# Designing a nanobody against a Hypocreales reductase

An isoleucine on a helix of this Hypocreales reductase offers a hydrophobic knob for a binder to cup, close to a strand with backbone available for pairing. The binder here is a 125-residue nanobody. All structures and binding effects below come from computation rather than laboratory measurement.

Target, possibly one domain of the enzyme: MPRKSTTPSFSEKDIPDLKGYVIIVTGGNSGIGYETSFQLAKRGARVYIGGRSIKRVEDAIDQMNQAHGAKLDIRFLRLDLNDLK

Starting nanobody: QVQLVESGGGVVQPGRSLRLSCAASGSISSIIIMGWYRQAPGKQRELVASISSKSGSTNYADSVKGRFTISRDNSKNTMYLQMNSLKPEDTAVYYCYAQVEIRPTRPVLLIIGYWGQGTQVTVSS

Numbering is sequential along each chain, not an antibody scheme. At the start, binder Ile33, Tyr37, Leu47, Ser50 and Tyr97 surround that knob, target Ile32. Binder Gln99 hydrogen-bonds to target Thr36, while CDR3 residues 107 to 113 run along the target strand, bonding to Val22, Ile24 and Thr26.

Every mutation is in the binder. Each variant is compared with its parent, the best design so far.

## Arg103Pro

Q: How does Arg103Pro change predicted binding?

A: It erodes binding. This CDR3 arginine only grazes target Tyr21, and proline makes no lasting contact, although binder Pro107 now reaches Tyr21. Such small changes explain little; proline may restrict the loop unhelpfully. The parent stays.

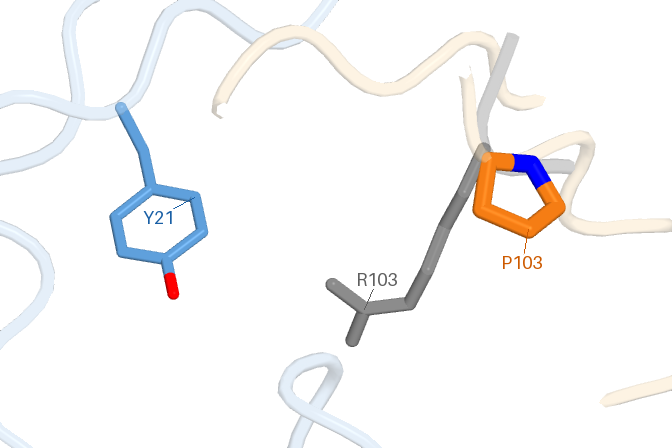
Arg103Pro near target Tyr21, with the old side chain gray, the new one orange and target residues blue. These views use one predicted model apiece and draw its polar contacts as dashes; the text follows the consensus of the predictions, so the two can differ.

## Ser52Asn/Asn59Tyr/Gln99Trp

Q: Is the interaction likely to be reinforced by Ser52Asn/Asn59Tyr/Gln99Trp?

A: No, it is likely to be severely undermined, and the variant cannot be placed reliably on the target. In the parent's CDR2, Ser52 brushes target Ser9 and Asn59 has no regular partner. Gln99, in CDR3, packs against and hydrogen-bonds to target Thr36. Replacing that amide with a bulky indole is a plausible cause, but the mutations are not separated. The parent stays.

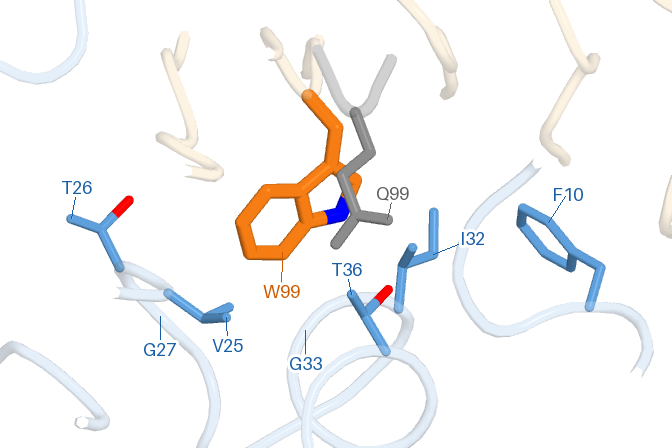
Gln99Trp among target Phe10, Val25, Ile32 and Thr36.

## Ser55Ile/Pro107Arg

Q: Does the Ser55Ile/Pro107Arg variant gain or lose predicted affinity?

A: It gains affinity and becomes the parent. CDR2 position 55 skims target Asp14 either way. In CDR3, Arg107 gives up proline's packing against target Gly20 but keeps the backbone bond to Val22. As the pose shifts, binder Ile112 settles against target Thr26 and binder Ile111 loses one hydrogen bond to it. Removing proline may let the paired strand relax, though neither mutation can be credited alone.

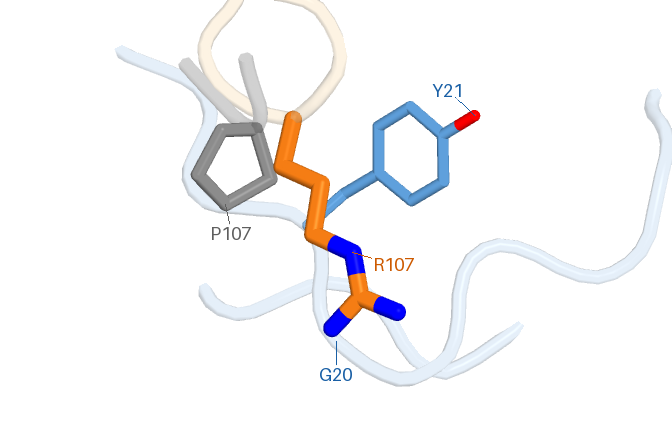
Pro107Arg beside target Gly20 and Tyr21.

## Arg103Pro with Ile55 and Arg107 in place

Q: What does Arg103Pro do to modelled binding in this parent?

A: It weakens binding. The faint contact with target Tyr21 disappears, the pose moves, and binder Arg107 comes to rest on target Gly20. Proline again finds no partner, and the parent is retained.

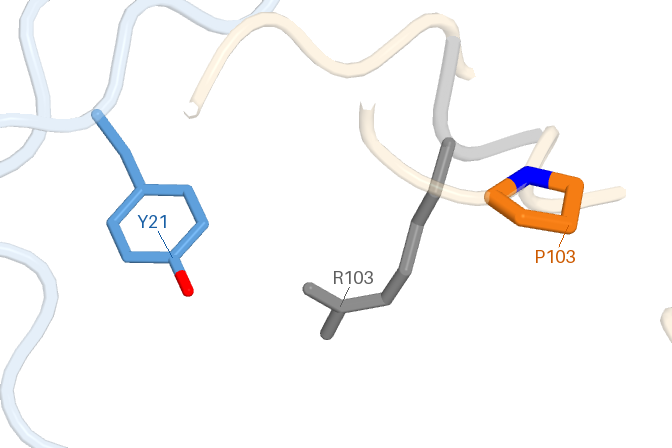
Arg103Pro next to target Tyr21.

## Leu109Ile

Q: Is Leu109Ile likely to strengthen the interaction?

A: Yes, it is likely strengthened, and Ile109 is carried forward. Both side chains at this CDR3 position pack against target Tyr21 and Ile23, with backbone bonds to Val22 and Ile24, so the contacts do not explain the gain. Isoleucine branches at its beta carbon and favors extended backbone, which may steady the pairing while preserving a compact hydrophobic surface.

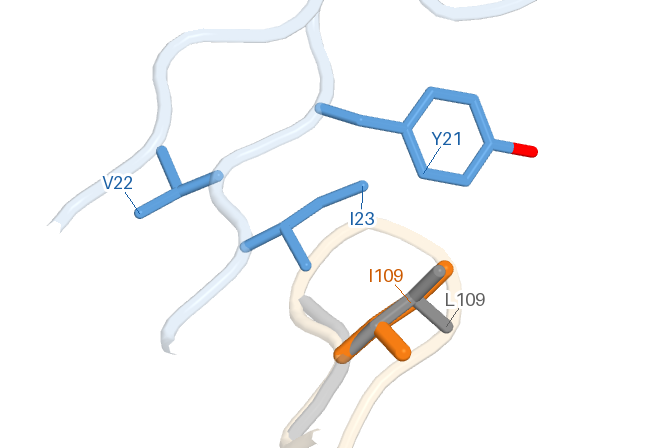
Leu109Ile against target Tyr21, Val22 and Ile23.

## Pro104Leu/Ile112Leu

Q: Does Pro104Leu/Ile112Leu raise or lower expected affinity?

A: Neither; affinity is roughly conserved. In CDR3, position 104 stays clear of the target, and Leu112 lies against target Thr26 as isoleucine does. The pose adjusts and binder Ile111 recovers its hydrogen bond to Thr26, with no net benefit. A similar aliphatic side chain seems tolerated at 112, at least in this pair. The parent stays.

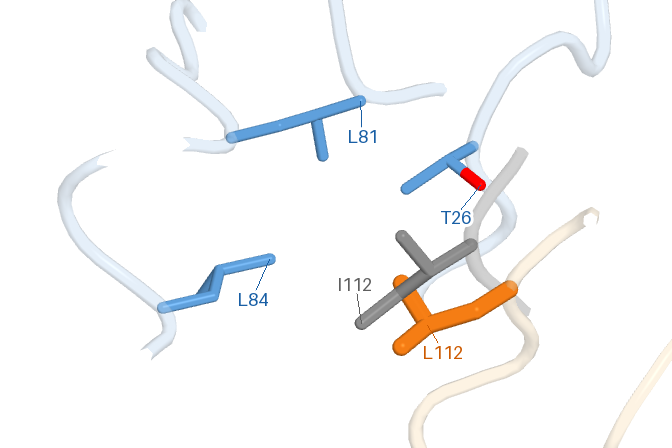
Ile112Leu near target Thr26, Leu81 and Leu84.

## Ile33Val/Arg103Pro/Ile112Tyr

Q: How does Ile33Val/Arg103Pro/Ile112Tyr alter predicted binding?

A: It reduces binding. Val33, in CDR1, keeps target Ile32 and adds Phe10. Pro103 loses the light touch on target Tyr21, while Tyr112 extends from target Thr26 to Leu84. In the shifted pose, binder Leu47 meets target Gly31, binder Gln99 meets target Ile32, and binder Ile111 regains its bond to Thr26. The added contacts do not account for the decline, and the parent stays.

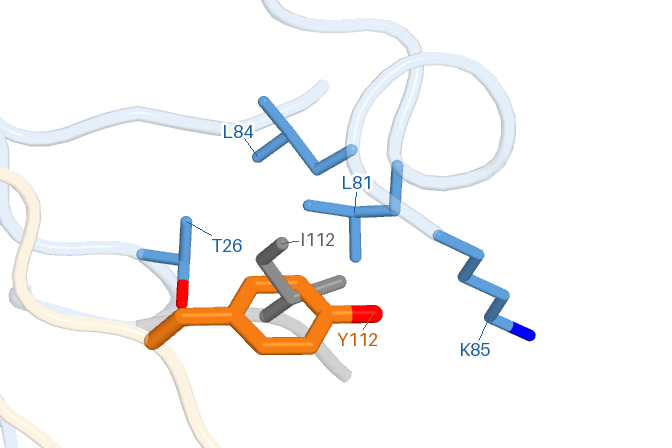
Ile112Tyr with target Thr26, Leu81, Leu84 and Lys85.

## Ile112Tyr

Q: Is the interaction likely to benefit from Ile112Tyr alone?

A: No, it is likely undermined. Tyrosine packs against target Thr26 just as isoleucine does, so the contacts offer no clear reason. In this parent, the larger ring may add bulk without finding more surface to cover. Ile112 is kept.

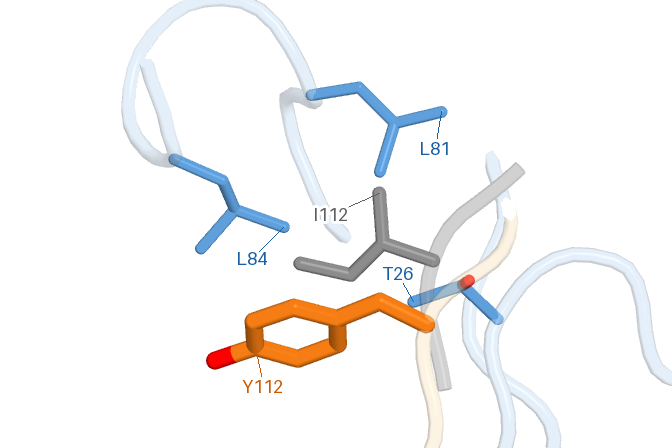
Ile112Tyr beside target Thr26, Leu81 and Leu84.

## Ile33Leu/Arg106Gly/Leu110Val

Q: Does the Ile33Leu/Arg106Gly/Leu110Val variant gain or lose computed affinity?

A: It loses a great deal. Leu33 keeps target Ile32 and adds Phe10, but binder Ser50 comes away from Ile32. In CDR3, Gly106 drops arginine's glancing contact with target Tyr21, Val110 still meets target Ile24, and Arg107 picks up target Gly20. A looser loop, a smaller side chain at 110 or a reshaped cup around the knob could each contribute. The parent stays.

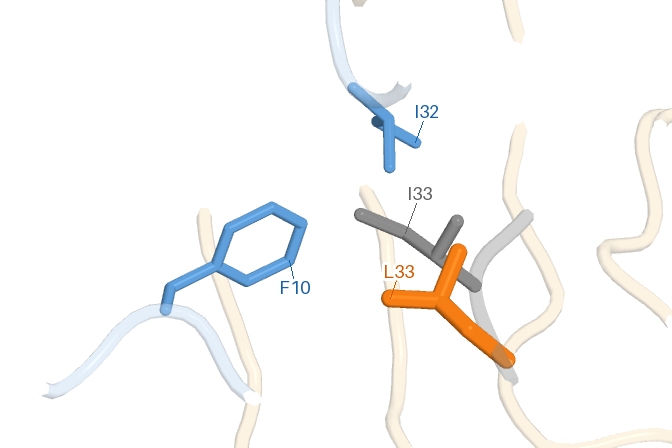
Ile33Leu facing target Phe10 and Ile32.

## Arg103Pro with Ile109 in place

Q: How does modelled binding respond to Arg103Pro in the Ile109 parent?

A: It declines. Proline gives up the marginal contact with target Tyr21, and nothing is gained elsewhere. An effect on loop shape remains a possible explanation. Arg103 is kept.

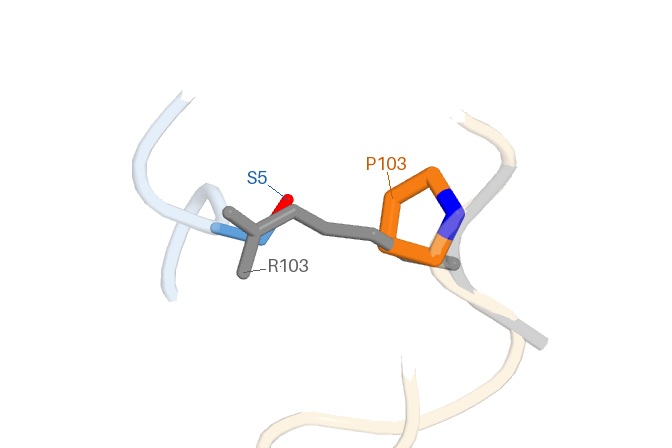
Arg103Pro near target Ser5, with the old binder laid onto the new pose.

## Gln99Phe/Ile109Trp

Q: Is Gln99Phe/Ile109Trp likely to reinforce the interaction?

A: No, it is likely to weaken it sharply. Phe99 packs against target Val25, Ile32, Gly33 and Thr36, but cannot make glutamine's hydrogen bond to Thr36. Trp109 retains the earlier contacts and adds target Leu18. Either ring may crowd its site. Both variants with an aromatic residue at 99 fare badly, which suggests that the glutamine matters without isolating it. The parent stays.

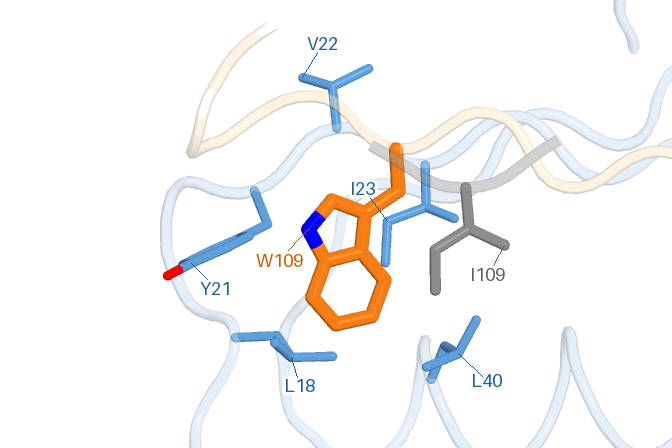
Ile109Trp among target Leu18, Tyr21, Ile23 and Leu40.

## Ser50Tyr/Ile111Thr

Q: Is Ser50Tyr/Ile111Thr expected to add affinity or cost it?

A: It costs a large amount. Tyr50, in CDR2, contacts target Ile32 as serine does, and binder Leu47 gains target Gly31. Thr111 preserves the backbone pairing with target Ile24 and Thr26 and adds a bond to Thr26, but loses isoleucine's packing against Ile23, Val25 and Thr36. A small polar residue probably leaves this largely hydrophobic patch poorly covered, although Tyr50 may share the blame. The parent stays.

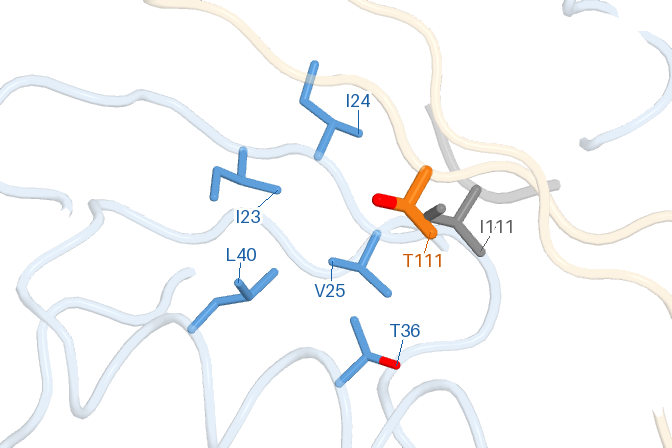
Ile111Thr over target Ile23, Val25 and Thr36.

## Ile33Val/Tyr97Trp/Leu110Val

Q: How does Ile33Val/Tyr97Trp/Leu110Val affect predicted binding?

A: It erodes binding severely. The pose shifts, Val33 now only grazes target Ile32, and binder Ser50 loses it. In CDR3, Trp97 still packs against that isoleucine and Val110 against target Ile24. Shrinking one wall of the cup while enlarging another may spoil the fit, though Val110 also appears in an earlier large loss. The parent stays.

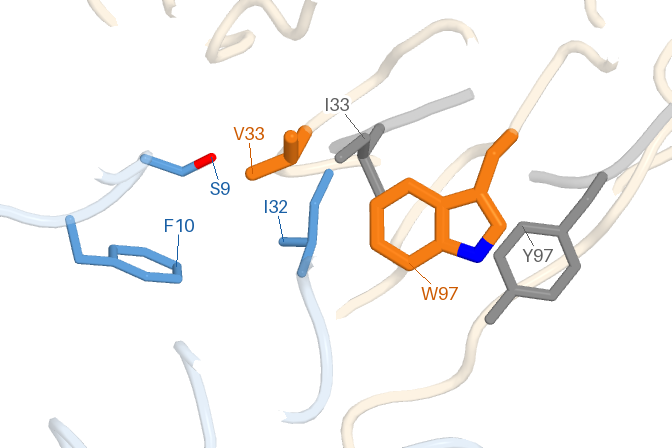
Ile33Val and Tyr97Trp near target Ser9, Phe10 and Ile32.

## Ile109Asn

Q: Is the interaction likely to be improved by Ile109Asn?

A: No, it is likely to be greatly undermined. The backbone bonds to target Val22 and Ile24 survive, as does contact with Ile23, but packing against Tyr21 is lost and the pose moves. Asparagine is polar and a poor strand former, so this single mutation suggests that pairing needs hydrophobic support from the side chain. Ile109 is kept.

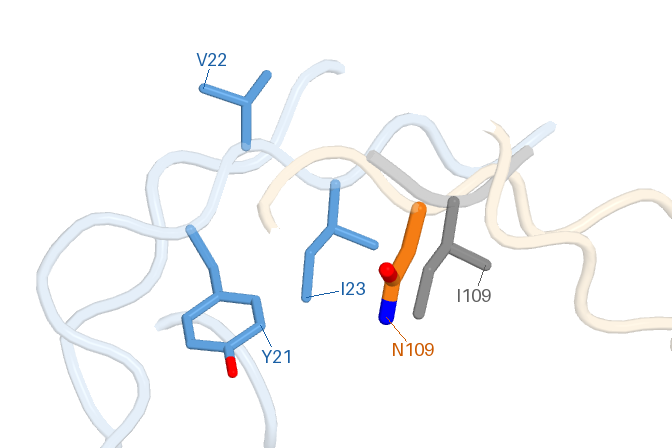
Ile109Asn beside target Tyr21, Val22 and Ile23.

## Arg106Pro/Ile112Gln

Q: Does the Arg106Pro/Ile112Gln variant gain or lose predicted affinity?

A: It loses affinity. Pro106 brushes target Tyr21 much as arginine does, whereas Gln112 keeps only a trace of isoleucine's contact with target Thr26. The flexible, polar glutamine may cover threonine's methyl group less well, though proline could also strain the loop. The parent stays.

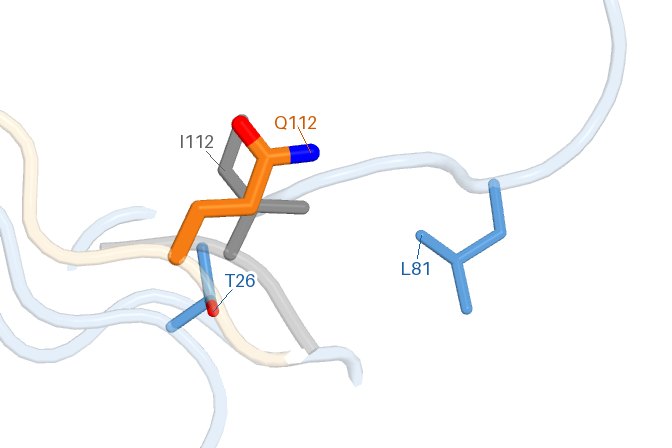
Ile112Gln near target Thr26 and Leu81.

## Arg103Pro/Pro104Leu/Ile112Tyr

Q: How does Arg103Pro/Pro104Leu/Ile112Tyr change modelled binding?

A: It boosts binding, and all three mutations are kept. Pro103 trades arginine's faint touch on target Tyr21 for packing against Thr7. Leu104 grazes target Ile24, where proline had no partner, and Tyr112 holds target Thr26. Elsewhere, binder Lys54 forms a salt bridge with target Asp14, binder Ile55 packs against target Lys13, and binder Leu47 meets target Gly31.

Arg103Pro and Ile112Tyr each lower predicted affinity alone, so the benefit appears to depend on the combination. Moving the proline from 104 to 103 may shape the loop differently from having two in a row, but no variant isolates that move.

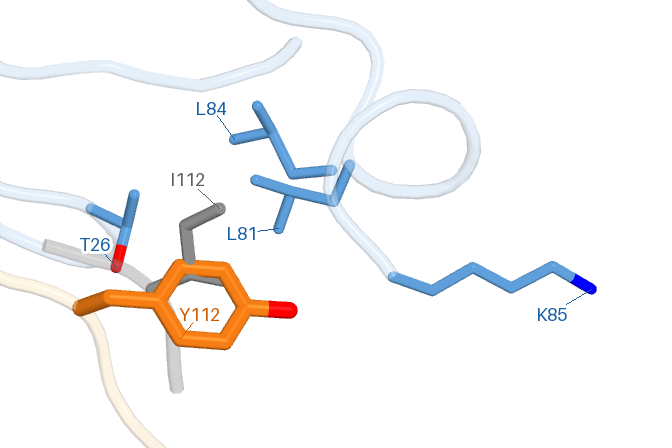
Ile112Tyr alongside target Thr26, Leu81, Leu84 and Lys85.

## The resulting design

The best design carries Ser55Ile/Arg103Pro/Pro104Leu/Pro107Arg/Leu109Ile/Ile112Tyr. It is predicted to bind far better than the starting nanobody, and its interface is modelled with confidence.

Final nanobody: QVQLVESGGGVVQPGRSLRLSCAASGSISSIIIMGWYRQAPGKQRELVASISSKIGSTNYADSVKGRFTISRDNSKNTMYLQMNSLKPEDTAVYYCYAQVEIPLTRRVILIYGYWGQGTQVTVSS

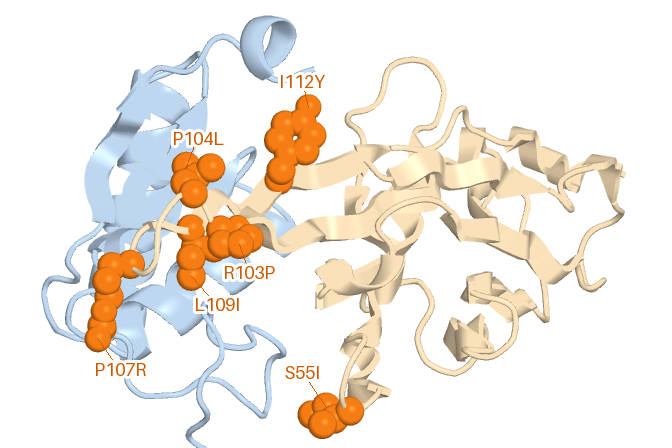
The final complex, with the target pale blue, the binder pale orange and side chains that differ from the start as orange spheres.

## What this target wants

The predictions favor a CDR3 strand that pairs with target Val22, Ile24 and Thr26, backed by aliphatic side chains. Isoleucine is the best residue tried at binder 109, where it finally covers target Thr7, Pro8, Phe10 and Tyr21. Binder Ile111 covers target Phe10, Ile23 and Val25, and binder Leu110 rests on target Ile24.

Around target Ile32, the models favor the original cup of binder Ile33, Tyr37, Leu47, Ser50 and Tyr97, with Tyr37 bonding to the target backbone and Gln99 to target Thr36. At the edge, binder Lys54 supplies a positive charge for target Asp14. Binder 112 suits a side chain that packs on target Thr26, with tyrosine favored only alongside Pro103 and Leu104.

The predictions argue against asparagine at binder 109 and against proline at 103 on its own. Less certainly, since these come in groups, they disfavor threonine at 111, valine at 110, aromatic rings at 99 or 109, and resizing the cup. Extra contacts alone are a poor guide to predicted affinity on this target.